# A minibinder for the aspartate carbamoyltransferase regulatory chain

The target is the regulatory chain of aspartate carbamoyltransferase from Thermoplasma acidophilum. The site comprises a β-sheet edge, neighboring helices and the chain's N-terminal segment.

Target sequence: MEKTLRISKIRDGTVIDHVPSGKGIRVIGVLGVHEDVNYTVSLAIHVPSNKMGFKDVIKIENRFLDRNELDMISLIAPNATISIIKNYEISEKFQVELPSRLIGVLKCKNQNCITNTREPVESEFEIVSKHPLVIRCVYCERTMGEKDIFT

Starting binder, 84 residues: MKDYTYVLKVRFPKDAEPSALIYVDEDGQGIATLRAGNADEIIAQLREQIANPDVPEEAREELRELLELIKRRQAAVEELRRRQ

The structures and binding effects described here, however plausible, are computed rather than measured. Each round mutates the current lead, the best design so far, and its mutations are carried forward only where stated. Target residues are always labelled as such; all others are the binder's.

## The binder's strands and second helix

Problem 1. Tyr4 grazes target Ile45 and His46, while Tyr23 makes no lasting contact. What do p.Tyr4Gln and p.Tyr23Asp do?

Solution. Predicted binding is about unchanged. Gln4 grazes the same residues and Asp23 stays clear, so neither ring seems important here.

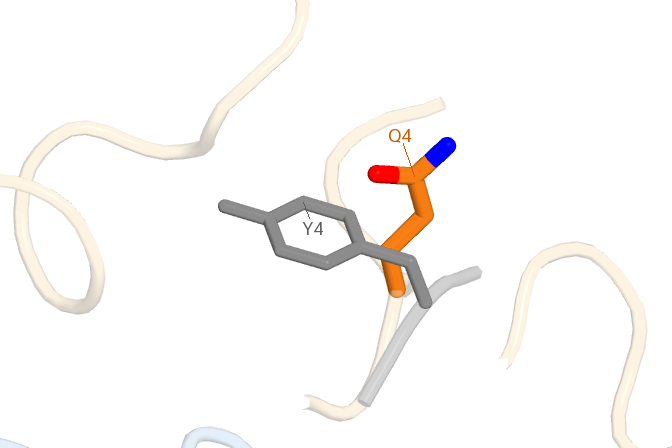
Mutation p.Tyr4Gln, old side chain gray and new orange, with no target residue (otherwise blue) near enough to draw. Each close-up shows one of several predicted models, with close polar atoms joined by dashes; the discussion ignores those that don't recur across predictions.

Problem 2. Lys2 has no stable partner; Arg73, in helix 2, lies against target Val33 and hydrogen-bonds to target Tyr39. How do p.Lys2Arg and p.Arg73Tyr fare?

Solution. The pair is computed to be unfavorable. No reliable complex emerges, so contacts cannot explain why.

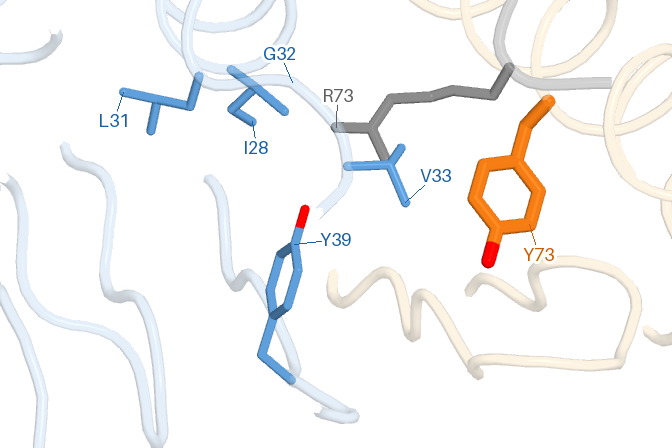
Mutation p.Arg73Tyr with target Ile28, Val33 and Tyr39.

Problem 3. Thr5 touches target Ala44. Glu62 hydrogen-bonds to the backbone of target Gly22 and touches target Ile45. What follows from p.Thr5Tyr with p.Glu62Tyr?

Solution. This is a poorer predicted binder, and it cannot be placed with confidence. Either bulky ring might crowd the interface.

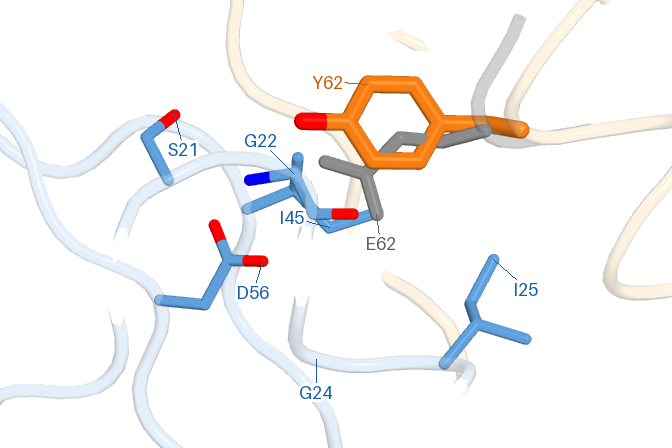
Mutation p.Glu62Tyr with target Gly22, Ile25, Ile45 and Asp56.

Problem 4. Phe12, in strand 1, packs against target Ile28, Tyr39 and Val41, pairing backbones with that tyrosine. Asp25, in strand 2, has no lasting contact. What about p.Phe12Trp with p.Asp25Tyr?

Solution. A large predicted gain makes this the current lead. Trp12 only skims target Asp36 to Asn38, whereas Tyr25 rests on target Leu5 and hydrogen-bonds to the backbone of target Arg6. Thr5 also reaches target Leu5 and His46. Engaging the target's N-terminal segment plausibly helps, though this round isolates neither mutation.

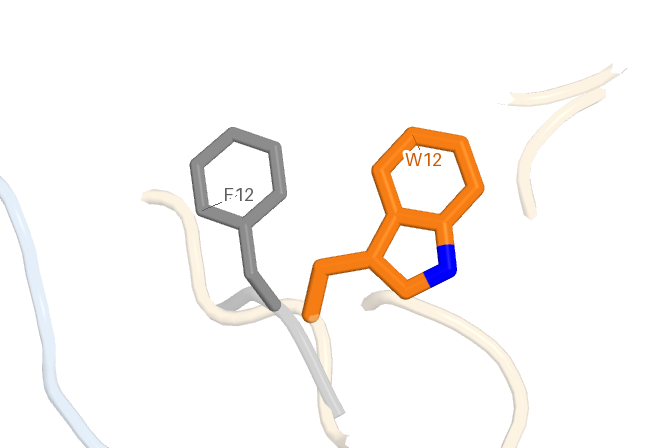
Mutation p.Phe12Trp, with the old binder overlaid on the new pose and no target residue near enough to draw.

## Along the paired strand

Problem 5. Val10 pairs its backbone with target Val41. How does p.Val10Gln compare?

Solution. It brings a predicted loss. The pairing survives, but Glu62 loses a hydrogen bond to target Gly24. The position may prefer a nonpolar, β-branched residue, which favors strand geometry.

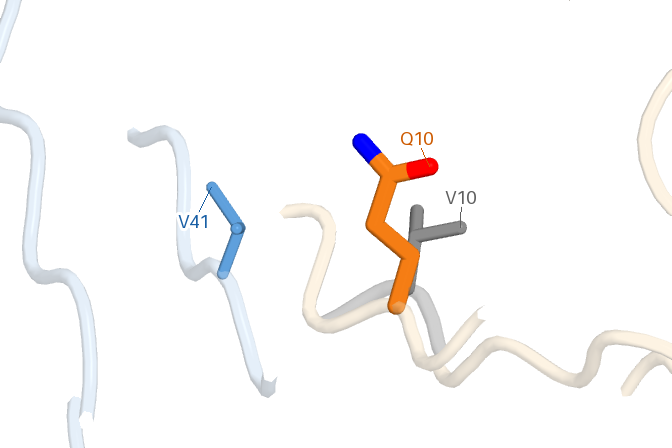
Mutation p.Val10Gln with target Val41.

Problem 6. Arg11 brushes target Tyr39 and Thr40. Glu62 now hydrogen-bonds to the target backbone at Gly22, Gly24 and Ile25. What do p.Arg11Ser and p.Glu62His do?

Solution. The variant is a far poorer predicted binder. Ser11 hydrogen-bonds to target Thr40, but His62 makes none of glutamate's bonds to the backbone. A carboxylate suits the exposed amides at the start of a target helix, so its removal is a likely contributor.

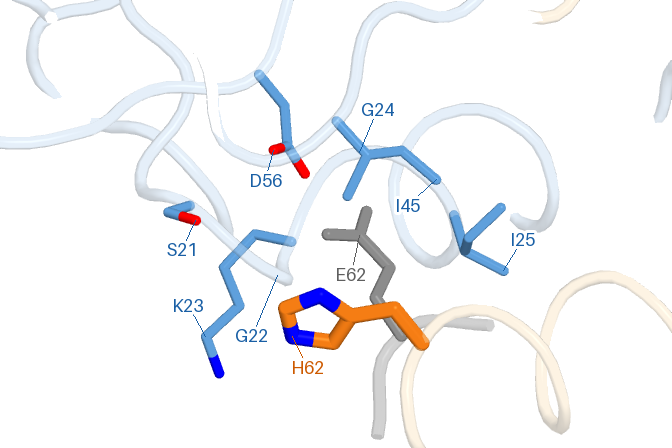
Mutation p.Glu62His with target Gly22, Gly24, Ile25 and Ile45.

Problem 7. Leu8 pairs with the backbone of target Leu43 and leans on target Ile45. What is the effect of p.Leu8Ile?

Solution. It is computed to be favorable and joins the current lead. Ile8 keeps the pairing without that packing, while Lys14 and Arg73 gain hydrogen bonds to target Asn38 and Asp36, respectively. β-Branching may steady the strand.

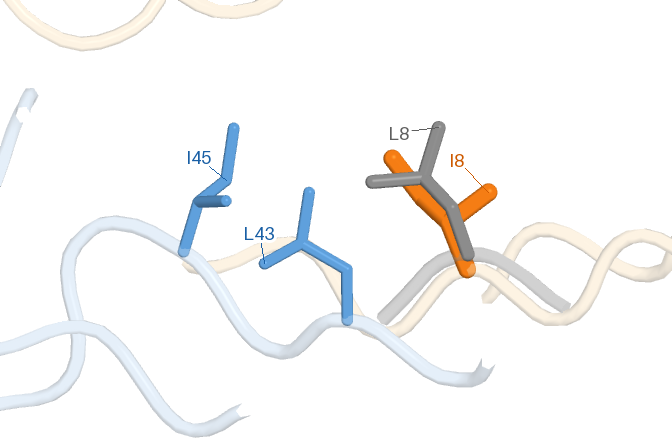
Mutation p.Leu8Ile with target Leu43 and Ile45.

Problem 8. Asp3 touches target Phe54, and Val7 nestles among target Leu5, Ile7 and Ala44. How do p.Asp3Asn and p.Val7Pro fare?

Solution. The predicted loss is large, with no dependable bound structure. Proline is the likelier cause, since it lacks an amide hydrogen and distorts strands, but it is not tested alone.

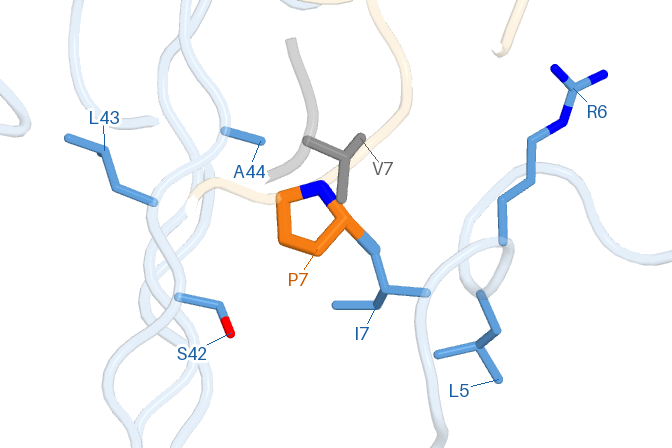
Mutation p.Val7Pro with target Leu5, Ile7 and Ala44.

Problem 9. Trp12 now packs and pairs backbones with target Tyr39, and Tyr23 lies against target Arg6. What comes of p.Trp12Phe with p.Tyr23Glu?

Solution. The pair is computed to be roughly neutral. Phe12 keeps tryptophan's contacts, and Glu23 hardly reaches target Arg6. This suggests that Tyr25 matters more than Trp12 in round 4.

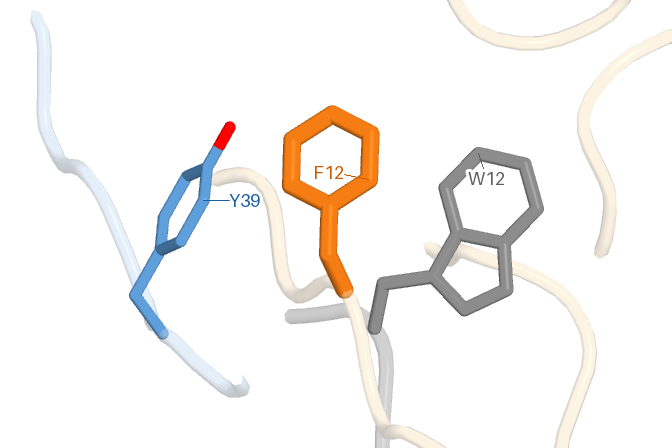
Mutation p.Trp12Phe with target Tyr39.

## The flanks and center of the site

Problem 10. Asp3 sits in a loop against target Phe54. What does p.Asp3Gln do?

Solution. There is no clear predicted change. Gln3 touches target Pro48 as well as Phe54, and the negative charge appears dispensable.

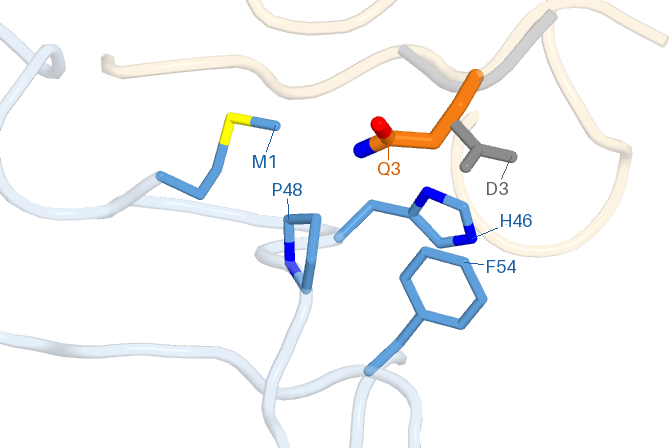
Mutation p.Asp3Gln with target Pro48 and Phe54.

Problem 11. Arg73 hydrogen-bonds to the target backbone at His34 and Asp36 and rests on target Tyr39. How does p.Arg73Lys compare?

Solution. It is a comparable predicted binder. Lys73 merely grazes target His34, so arginine's bonds may add little, or new contacts at Trp12 and Gly28 may compensate.

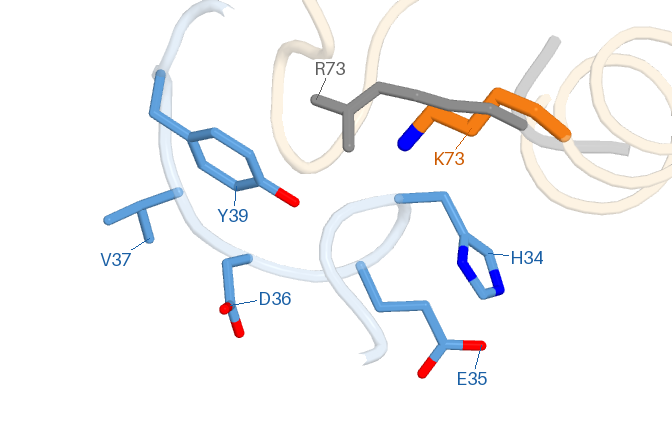
Mutation p.Arg73Lys with target His34, Asp36 and Tyr39.

Problem 12. Val7, in strand 1, contacts target Leu5, Ile7 and Ala44. What follows from p.Val7Leu?

Solution. The mutation is computed to be unfavorable. Leu7 retains target Leu5 and Ala44 but loses target Ile7. Without β-branching, leucine may fit less readily, at least in this background.

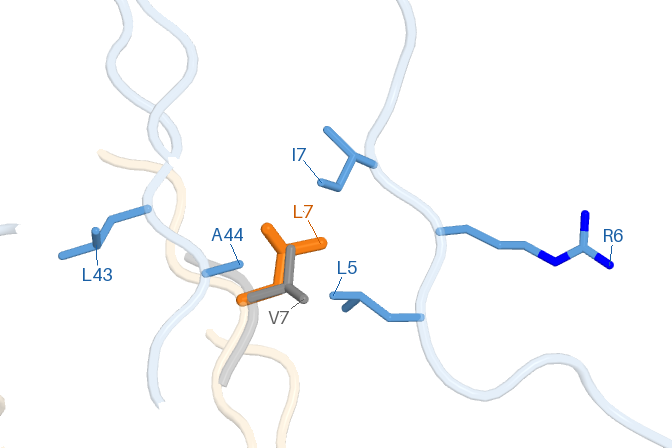
Mutation p.Val7Leu with target Leu5, Ile7 and Ala44.

Problem 13. Glu62 bonds to the target backbone at Gly22, Gly24 and Ile25, close to the like charge of target Asp56. What does p.Glu62Asn do?

Solution. A slight predicted loss results. Asn62 keeps the packing but trades those bonds for one to target Asp56. That bond and reduced repulsion may partly offset the cost.

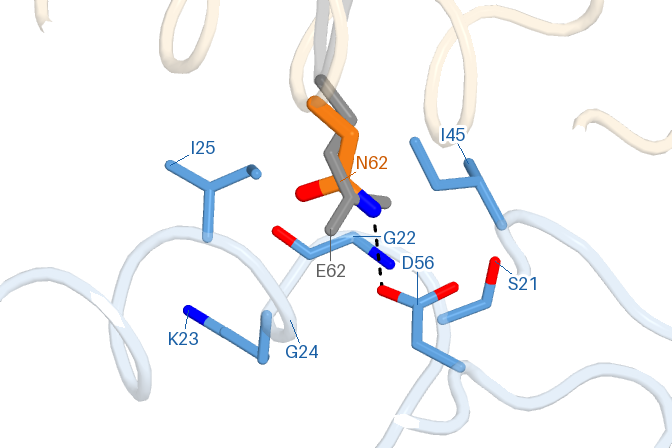
Mutation p.Glu62Asn with target Gly22, Gly24, Ile25 and Asp56.

## The loops and their neighbors

Problem 14. Pro56 rests on target His46, and Glu58 hydrogen-bonds to target Ser21. How do p.Pro56Ser and p.Glu58Gln fare?

Solution. Predicted binding stays about level. Both new residues make only glancing contact, suggesting that the original interactions contribute little.

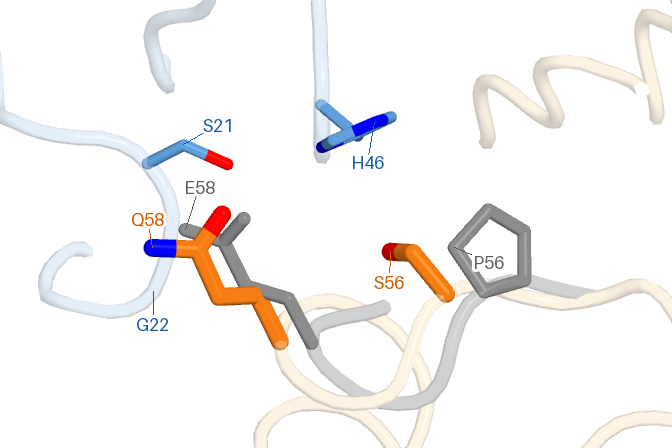
Mutations p.Pro56Ser and p.Glu58Gln with target Ser21, Gly22 and His46.

Problem 15. Val7 contacts target Leu5, Ile7 and Ala44, while Pro13 skims target Val37 and Asn38. What happens when p.Val7Leu accompanies p.Pro13Ile?

Solution. Together they are computed to be about neutral. Leu7 keeps target Ile7 this time, Ile13 remains peripheral, and Trp12 gains packing against target His34, Val37 and Val41. Replacing proline may let the strand adjust to leucine.

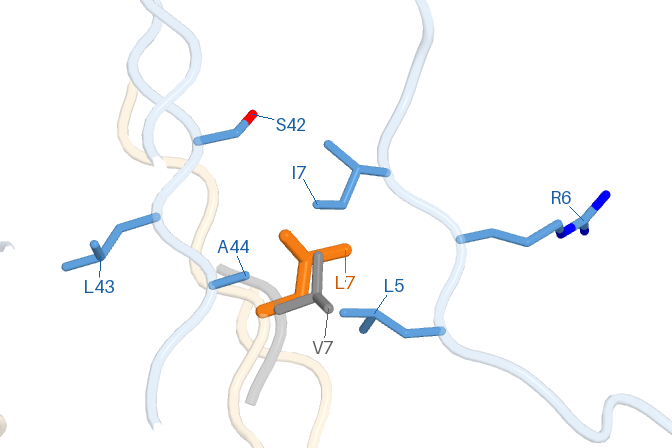
Mutation p.Val7Leu with target Leu5, Ile7, Ser42 and Ala44.

Problem 16. Gly28 brushes target Met1 and Thr4; Arg73 engages target His34, Asp36 and Tyr39. What about p.Gly28Trp with p.Arg73Ile?

Solution. This is a much poorer predicted binder, with no trustworthy complex to interpret. Tryptophan may strain the loop, or position 73 may need a long, positive side chain.

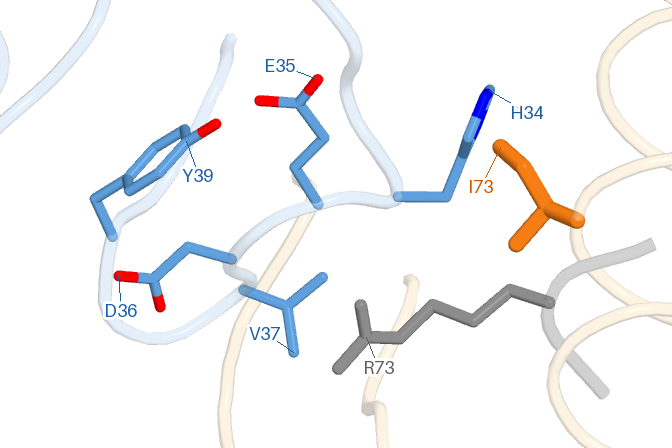
Mutation p.Arg73Ile with target His34, Asp36 and Tyr39.

Problem 17. Gly28 lightly meets target Met1 and Thr4, and Ala59, in helix 2, touches target His46. What do p.Gly28Met and p.Ala59Tyr do?

Solution. The result is probably a predicted loss. Met28 packs against target Met1, Leu5 and Pro48, and Tyr59 hydrogen-bonds to target His46. However, Tyr4, Leu69 and Arg73 lose contacts, so the added bulk may shift the binder.

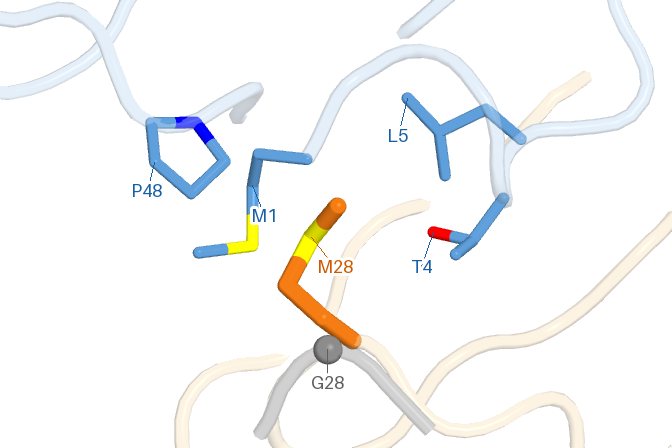
Mutation p.Gly28Met with target Met1, Thr4, Leu5 and Pro48.

Problem 18. Val10 pairs with target Val41, and Pro56 lies against target His46. How do p.Val10Ile and p.Pro56Gln compare?

Solution. They give a slight predicted gain, and both are kept. Ile10 preserves the pairing and β-branching, while Gln56 and Glu58 gain hydrogen bonds to target His46. Those bonds may help, but either mutation could be responsible.

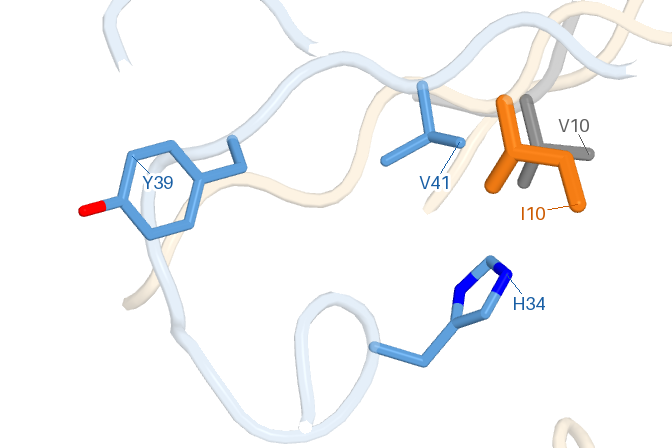
Mutation p.Val10Ile with target His34, Tyr39 and Val41.

## The whole interface

The best design overall, a far better predicted binder than the start, carries p.Leu8Ile, p.Val10Ile, p.Phe12Trp, p.Asp25Tyr and p.Pro56Gln. Its interface is modelled with confidence.

Final sequence: MKDYTYVIKIRWPKDAEPSALIYVYEDGQGIATLRAGNADEIIAQLREQIANPDVQEEAREELRELLELIKRRQAAVEELRRRQ

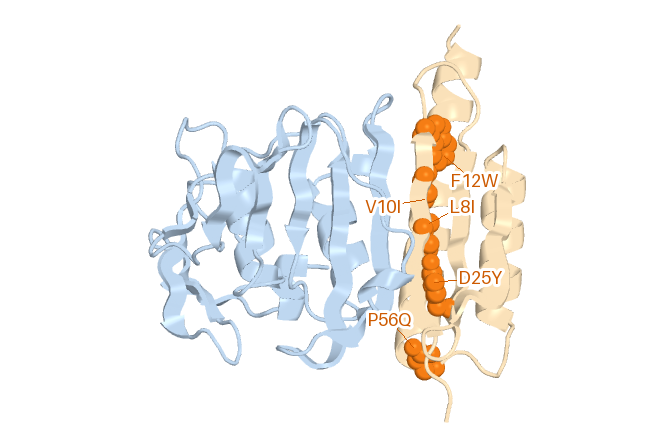
The final complex, target pale blue and binder pale orange, with side chains that differ from the start as orange spheres.

The predictions favor a binder that extends the target's sheet, pairing the backbones of Tyr6, Ile8 and Ile10 with target Ile45, Leu43 and Val41. Nonpolar, β-branched side chains suit positions 7, 8 and 10.

Around that strand, they favor Tyr25, whose ring and hydroxyl suit target Leu5 and the backbone of target Arg6, and a glutamate at 62 facing the start of the target helix. Glu65 and Leu66 cover target Ile25, and polar residues at 56 and 58 can bond to target His46. Position 73 accepts arginine or lysine, and position 12 phenylalanine or tryptophan.

The predictions argue against glutamine at 10, replacing Glu62, and leucine at 7 as a lone change. Proline at 7, bulky residues at 5, 28 or 59, and tyrosine or isoleucine at 73 also warrant caution, though that evidence comes only from paired mutations.